# Nanobody design against a DUF86 domain-containing protein

The target is a DUF86 domain-containing protein from Methanomicrobiales.

Target sequence: MNSRDVAYLKHILEAISYIEDFSEKIGSADELKSHPLERAGIERMLTIIGEAAKNISPDMRKEFSNLPWREITGMRDKIMHHYFGVDYEAVYETVIHDIPELKKEIAGILKELEK

Starting nanobody, numbered sequentially along the chain: QVQLQESGGGLVAAGGSLRLSCAASGNSFGFLIFGWYRQAPGKERELVASITSYGRTNYADSVKGRFTISRDNAKNTVYLAMASLKPEDTAVYYCAARYGLGLYGPLDRESDYDYWGQGTQVTVSS

Modelled complex:
């Protein structure tokens, strides 16, 4: 077990908590479109999650291979290369479906590591 | 590891309907994205439809308006409802899956899928 892995996993959970705060009152992709500050905060936190995940060791990622590590680590590049504008539906779907599942899985990894 | 099992194929007359099912088993279904592919004799395998974990879909032009992909997350099952079937739809149909995020949308590249079923034959007679 790598203690740096634990730190990066905790950073991911922290970024998720910010996403939850920014999205608290956003109930649709259209609503996200009309809240540019919350949208920018969400996108920034997704980028931070991607960067933190890149620093998690390959052994840890292999052990928890049920997570989409390839796509998680690529989120910064995906967000930065939106040449024709942001796909608000994709961002919204990530926030309402993927982020809760990611939170659960990351918290589960941290709990397993405490054993 | 995700294991995929297709069912619902068979012989059907042109103009008829079939519904394919793909049951996913194994650990960890929270991030699964699915696709249906088909391969006719002597042809390359091609995308038919794909669906994200939250239900966003994509369809090949040749089936748009006739086929519907859907999922039941409680049952970990994906469906392909096929209507107005044509002899050209005759193929082996494969269920494919991978772990993914909604940020990337539905997947249309065969190389994006890590898990594949064994396939189910659909034959449309004239």
């Amino acid at each position: 077990m790598n203690s740096r892995d634990v730190a990066y996993l905790k950073h991911i959970l922290e970024a998720i908590s910010y996403i939850e705060d920014f999205s608290e009152k956003i109930g649709s992709a259209d609503e996200l479109k009309s809240h540019p500050l919350e949208r920018a905060g969400i996108e920034r936190m997704l980028t931070i999650i991607g960067e933190a995940a890149k620093n998690i060791s390959p052994d840890m990622r292999k052990e928890f291979s049920n997570l989409p590590w390839r796509e998680i680590t690529g989120m910064r590049d995906k967000i930065m290369h939106h040449y024709f504008g942001v796909d608000y539906e994709a961002v919204y779907e990530t926030v309402i479906h993927d982020i809760p599942e990611l939170k659960k899985e990351i918290a589960g990894i941290l709990k397993e590591l405490e054993k | 590891q995700v294991q995929l099992q297709e069912s619902g194929g068979g012989l059907v007359a042109a103009g008829g309907s079939l519904r394919l099912s793909c049951a996913a088993s194994g650990n960890s279904f929270g991030f699964l994205i699915f696709g249906w592919y088909r391969q006719a004799p002597g042809k390359e395998r091609e995308l038919v439809a794909s669906i994200t974990s939250y239900g966003r879909t994509n369809y090949a032009d040749s089936v748009k308006g006739r086929f519907t992909i859907s999922r039941d997350n409680a049952k970990n099952t994906v469906y392909l409802a096929m209507a107005s079937l044509k002899p050209e739809d005759t193929a082996v149909y494969y269920c494919a899956a991978r772990y993914g995020l909604g940020l990337y949308g539905p997947l249309d590249r065969e190389s994006d899928y890590d898990y594949w079923g064994q396939g189910t034959q659909v034959t449309v007679s004239s």

All structures, and all judgments of whether binding rises, falls or holds, are computed rather than measured.

## CDR1 and the middle of CDR3

Round 1 changes the binder's phenylalanine 31 to isoleucine, in CDR1. Phe31 rests against target Leu67, Pro68, Glu101 and Leu102. The replacement pushes predicted binding downward, so the starting design remains the reference. Ile31 finds no lasting contact, the pose moves, and binder Ser28 leaves target Asn66. A branched chain probably cannot cover this patch as the ring does.

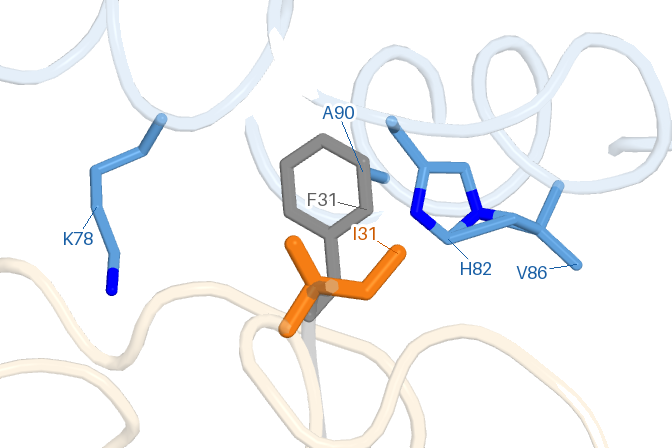
Phenylalanine 31 to isoleucine, with the old binder overlaid on the new pose, showing the old side chain in gray, the new in orange, and target Lys78, His82, Val86 and Ala90 in blue. Here and below, any dashes link polar atoms that lie close in one sampled model; only those that persist from model to model count as bonds in the text.

Round 2 changes glycine 102 to alanine, in CDR3, where the backbone hydrogen-bonds to target Asp98. The predicted effect on binding is favorable, and this becomes the reference. Ala102 keeps that bond and packs against target Glu93, while binder Ser28 switches its hydrogen bond from target Asn66 to Glu105. The methyl group plausibly fills a small gap.

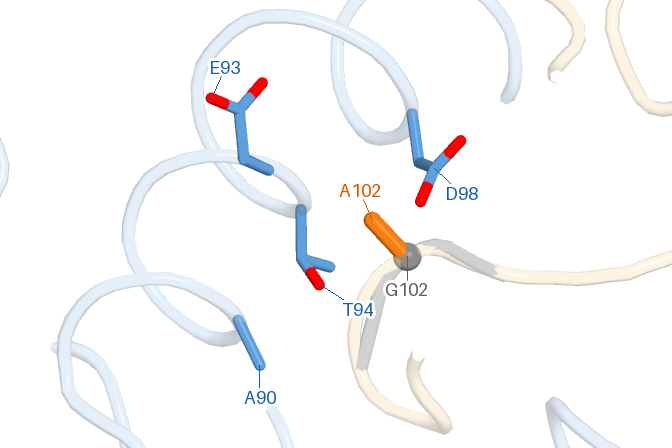
Glycine 102 to alanine, with target Glu93, Thr94 and Asp98.

Round 3 changes phenylalanine 31 to aspartate; the ring now also reaches target Asp98. The mutant's predicted binding is greatly diminished, and no reliable pose emerges. A carboxylate likely suits neither the nonpolar patch nor its acidic border.

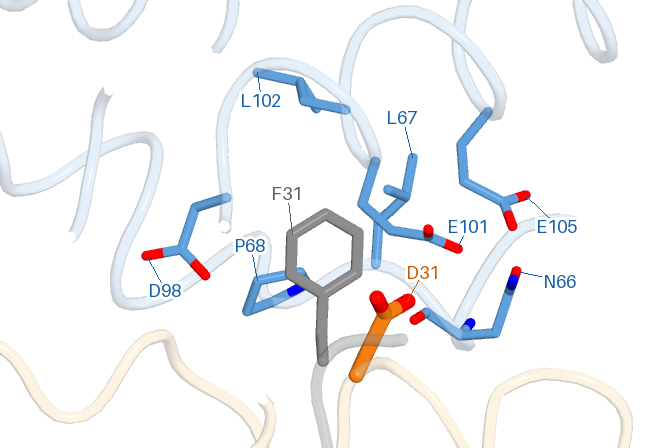
Phenylalanine 31 to aspartate, overlaid on the earlier pose, with target Leu67, Pro68, Asp98 and Glu101.

Round 4 changes leucine 103 to tryptophan. This CDR3 leucine nestles among target Met75, Lys78, Ile79 and Val91, its backbone bonded to Thr94. The variant is predicted to be a far weaker binder. Trp103 loses Ile79, Val91 and the backbone bond, and binder Tyr104 loses hydrogen bonds too. The indole seems too bulky for the pocket.

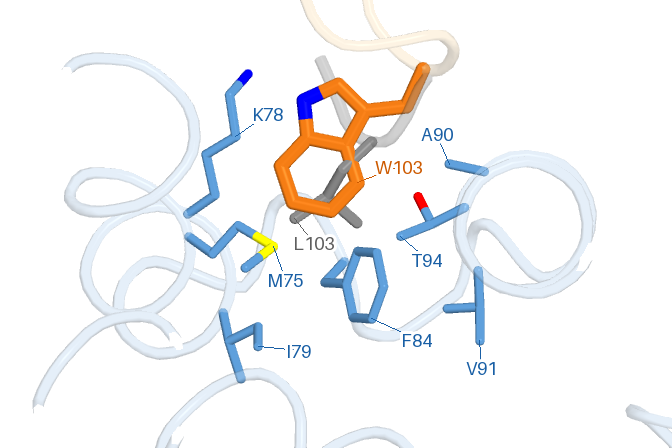
Leucine 103 to tryptophan, with target Met75, Lys78, Ile79 and Val91.

Round 5 combines leucine 103 to glutamate, in that pocket, with leucine 107 to tyrosine, at a CDR3 position grazing target Glu71. The model suggests much lower affinity and gives no dependable pose. Burying a charge is a likely cost, although the replacements cannot be separated.

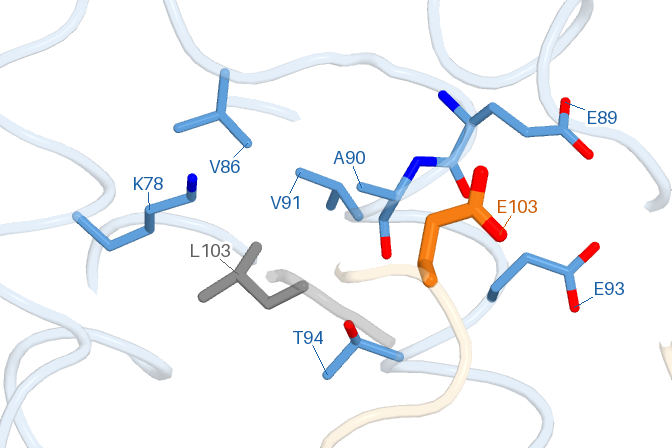
Leucine 103 to glutamate, overlaid on the earlier pose, with target Lys78, Val86 and Val91.

## Loop contacts along the target helices

Round 6 pairs alanine 102 to glycine with tyrosine 104 to aspartate. Ala102 touches target Glu93, while Tyr104 packs against target Glu71 and Lys78 and hydrogen-bonds to the backbone of Glu71, Gly74 and Met75. The pair moves predicted binding down. Asp104 forms a salt bridge with Lys78, which apparently cannot repay the loss of the tyrosine's contacts and the alanine's packing.

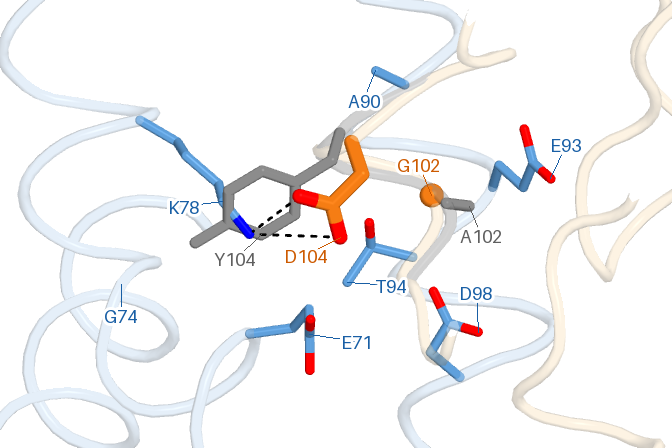
Tyrosine 104 to aspartate and alanine 102 to glycine, with target Glu71, Lys78 and Glu93.

Round 7 joins phenylalanine 31 to asparagine with leucine 101 to lysine. Phe31 covers the target patch around Pro68; Leu101, in CDR3, contacts target Pro68, Glu71, Ile72, Met75 and Asp98. The computed effect on binding is strongly unfavorable, with no trustworthy pose. Both replacements put polar groups against partly nonpolar surface, and either could be responsible.

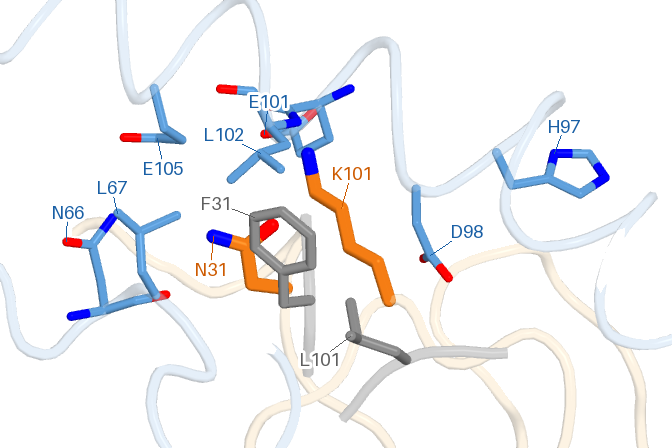
Phenylalanine 31 to asparagine and leucine 101 to lysine, overlaid on the earlier pose, with target Leu67, Asp98 and Leu102.

Round 8 changes alanine 102 to lysine, beside target Glu93 and Asp98. Predicted binding is sharply diminished in this mutant. Despite the nearby acids, Lys102 only brushes target Ala90 and Thr94; the pose shifts, and binder Arg98 loses its salt bridge to target Glu71. The site probably has room for a methyl group but not a long chain.

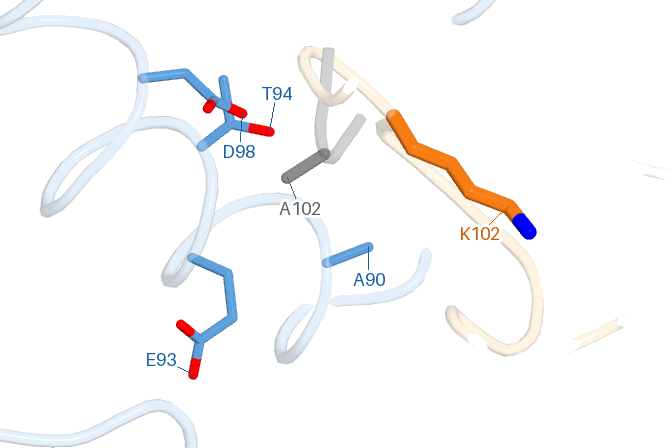
Alanine 102 to lysine, with target Ala90, Glu93, Thr94 and Asp98.

Round 9 changes tyrosine 104 to tryptophan, at the residue bonded to the target's helical backbone. This variant is expected to bind more weakly than the reference. Trp104 packs against target Glu71, Gly74 and Lys78 without those hydrogen bonds, suggesting that an aromatic surface alone is insufficient.

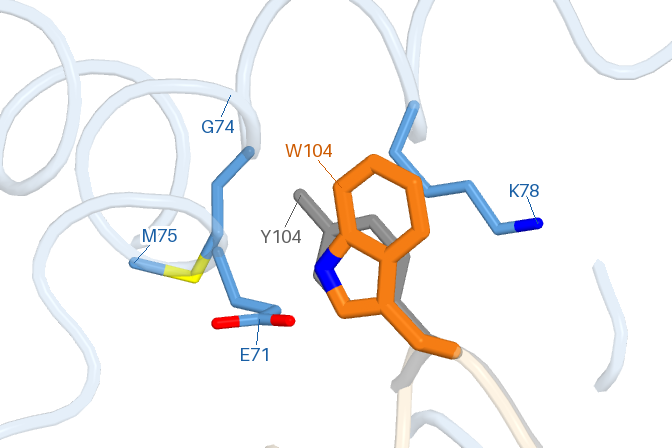
Tyrosine 104 to tryptophan, with target Glu71, Gly74, Met75 and Lys78.

Round 10 changes the same tyrosine 104 to threonine. The model puts affinity lower than before. Thr104 retains only packing against target Glu71. It has a hydroxyl, but presumably lacks the reach to place it where tyrosine does.

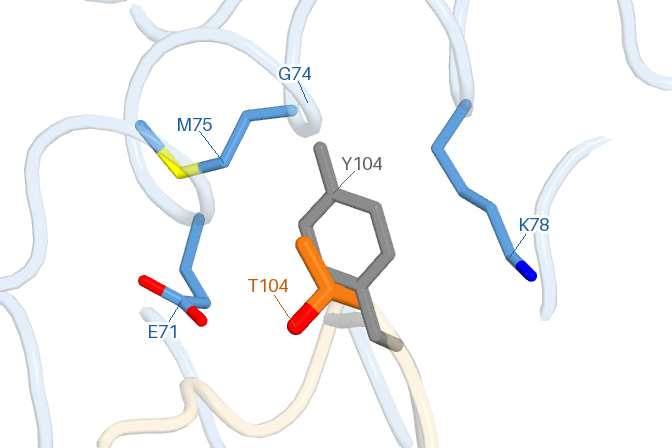
Tyrosine 104 to threonine, with target Glu71, Gly74, Met75 and Lys78.

## The rim and the central pocket

Round 11 combines tyrosine 54 to tryptophan, in CDR2, with tyrosine 99 to phenylalanine, in CDR3. Tyr54 lies against target Glu93 and His97, and Tyr99 against target Asn66 and Pro68. Together the replacements push predicted binding upward, giving a new reference. Both positions keep their packing; Trp54 adds a hydrogen bond to Glu93, and Phe99 also reaches target Leu67. Either the indole's donor or the less polar phenyl ring could explain the gain.

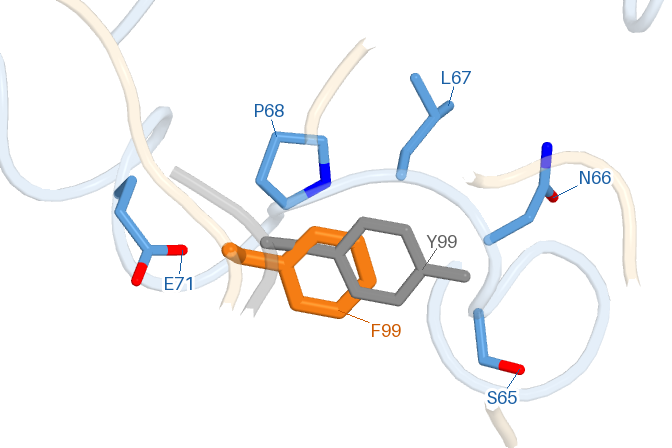
Tyrosine 99 to phenylalanine, with target Asn66, Leu67 and Pro68.

Round 12 pairs leucine 103 to serine with tyrosine 104 to aspartate, altering the pocket residue and its hydrogen-bonding neighbor. The predicted effect on binding is heavily unfavorable. Ser103 touches only target Ala90, and Asp104 again pairs with target Lys78. That salt bridge seems a poor exchange for a filled pocket and the backbone bonds.

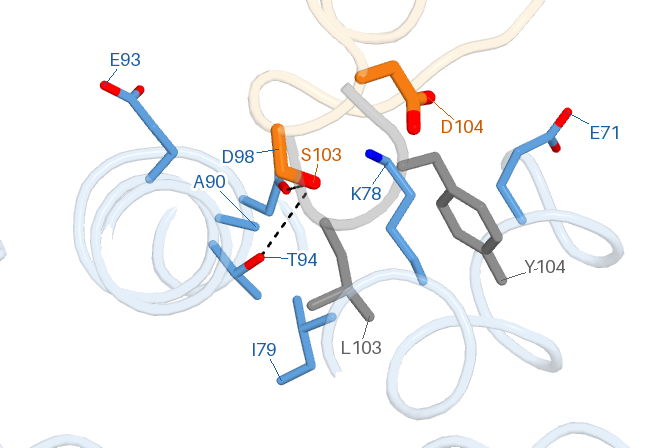
Leucine 103 to serine and tyrosine 104 to aspartate, with target Lys78, Ile79 and Ala90.

Round 13 changes asparagine 27 to leucine, in CDR1, where Asn27 packs against and hydrogen-bonds to target Asn66. The mutant shows enhanced predicted binding and becomes the reference. Leu27 merely skims target Ser65 and Asn66, but binder Ser28 gains hydrogen bonds to Asn66, including a backbone pairing, and to target Glu105. The benefit is probably indirect, through better seating of the loop.

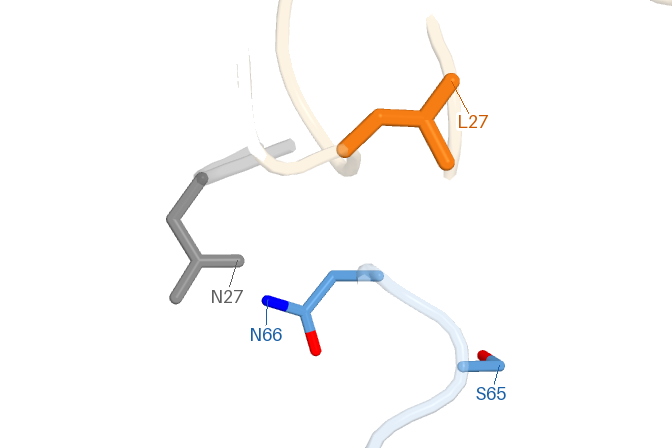
Asparagine 27 to leucine, with the old binder overlaid on the new pose, beside target Ser65 and Asn66.

Round 14 combines isoleucine 33 to threonine with leucine 101 to isoleucine. Ile33, in CDR1, has no persistent target contact; Leu101 meets target Glu71, Ile72, Met75 and Asp98. The variant is predicted to bind about equally well, and the reference is retained. Thr33 makes no lasting contact either, and Ile101 loses only Met75, so a similar aliphatic chain appears adequate.

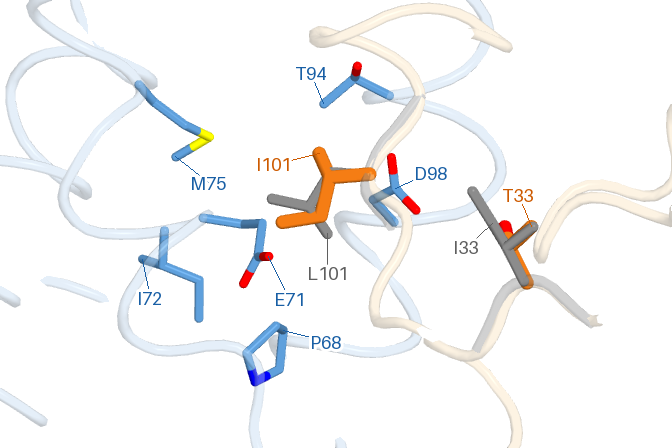
Leucine 101 to isoleucine and isoleucine 33 to threonine, with target Glu71, Ile72, Met75 and Asp98.

Round 15 joins serine 28 to proline with leucine 103 to histidine. Ser28 bonds to target Asn66 and Glu105, and Leu103 fills the pocket, now including target Val86. The model suggests far lower affinity and yields no credible pose. Proline lacks serine's hydroxyl and backbone donor, while histidine brings polarity into the pocket; either may be costly.

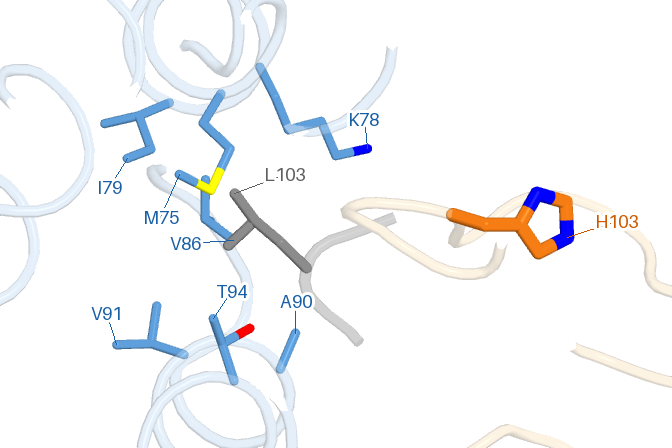
Leucine 103 to histidine, overlaid on the earlier pose, with target Met75, Ile79, Val86 and Val91.

Round 16 pairs leucine 27 to valine with phenylalanine 99 to proline. Leu27 lightly touches target Ser65 and Asn66, while Phe99 spans target Asn66, Leu67 and Pro68. The pair drives predicted binding steeply downward. Val27 packs against Asn66, but Pro99 keeps only Pro68, and binder Ser28 loses a bond to the Asn66 backbone. Lost ring coverage or altered loop shape may contribute.

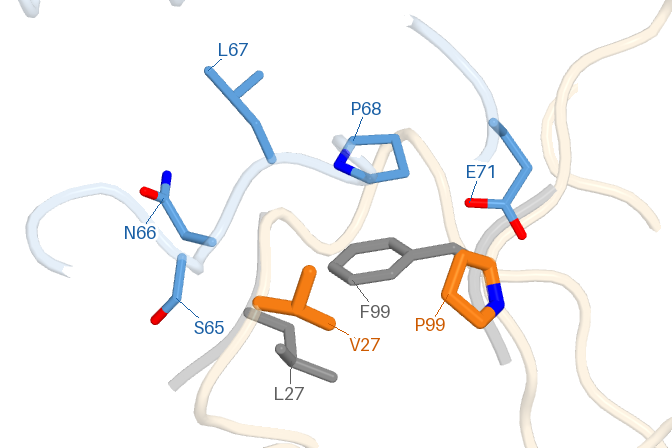
Phenylalanine 99 to proline and leucine 27 to valine, with target Asn66, Leu67 and Pro68.

Round 17 combines arginine 56 to proline, at a CDR2 position grazing target Glu89, with leucine 103 to isoleucine, in the pocket. The computed effect on binding is roughly neutral, so the reference stands. Pro56 has no stable contact, and Ile103 keeps the pocket contacts except target Ile79. Similar size and nonpolar character likely suffice there.

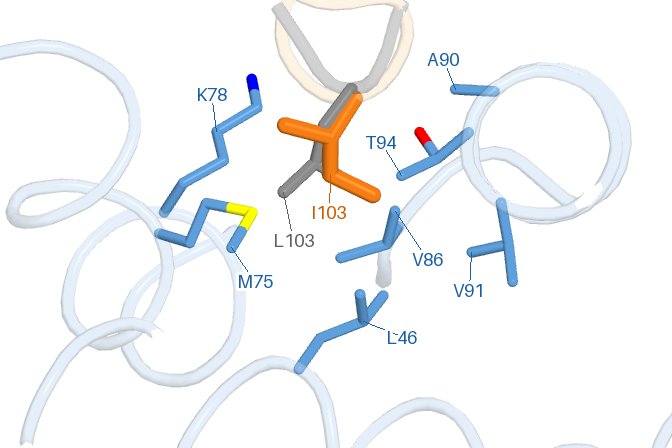
Leucine 103 to isoleucine, with target Met75, Lys78, Val86 and Val91.

Round 18 joins glycine 30 to aspartate, in CDR1, with aspartate 114 to valine, in CDR3. Gly30 sits just within reach of target Glu101, and Asp114 forms a salt bridge with target Arg70. The mutant's predicted binding is severely diminished, with no convincing pose. Repulsion from Glu101, removal of the salt bridge, or both could account for this.

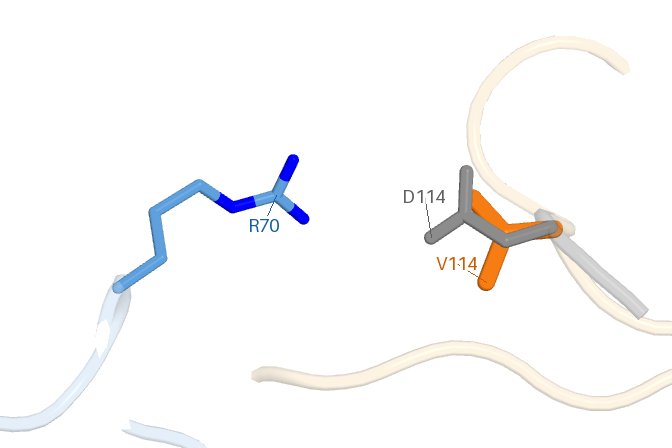
Aspartate 114 to valine, overlaid on the earlier pose, with target Arg70.

## What the target wants from a binder

The best design is the reference from round 13, carrying glycine 102 to alanine, tyrosine 54 to tryptophan, tyrosine 99 to phenylalanine and asparagine 27 to leucine. Its interface is confidently modelled, and it is predicted to bind far better than the start.

Final sequence: QVQLQESGGGLVAAGGSLRLSCAASGLSFGFLIFGWYRQAPGKERELVASITSWGRTNYADSVKGRFTISRDNAKNTVYLAMASLKPEDTAVYYCAARFGLALYGPLDRESDYDYWGQGTQVTVSS

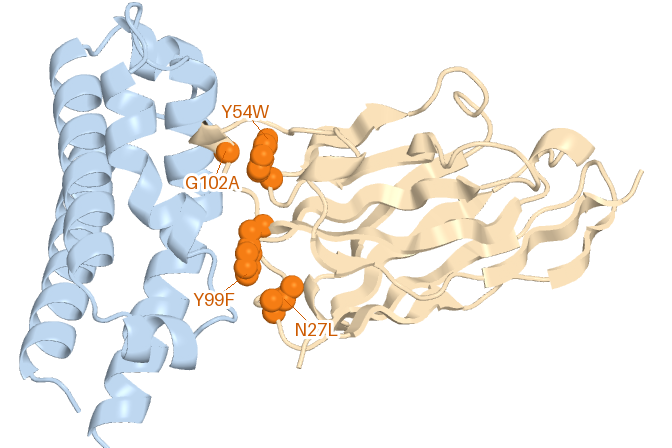
The final complex, with the target pale blue, the binder pale orange and side chains that differ from the start as orange spheres.

The predictions favor a largely nonpolar CDR3. Binder position 103 suits leucine or isoleucine in the pocket around target Met75 and Val91, and position 101 suits the same pair against target Ile72. Between them, position 102 prefers alanine, with its backbone bonded to target Asp98. Position 104 prefers tyrosine, whose ring can both pack and carry a hydroxyl to the target's backbone.

Around this core, the predictions favor phenylalanine at binder position 31 and, as a pair, Phe99 over the target's Pro68 loop and Trp54 against target Glu93 and His97. Leu27 appears to help binder Ser28 bond with target Asn66. Binder Asp114 opposite target Arg70 is worth keeping, though it was never changed alone.

The models discourage losing the ring at binder position 31, a long chain at 102, and excess bulk at 103. With less certainty, since these came in pairs, they also disfavor polar residues at 101 or 103, proline at 28 or 99, and trading Tyr104 for a salt bridge.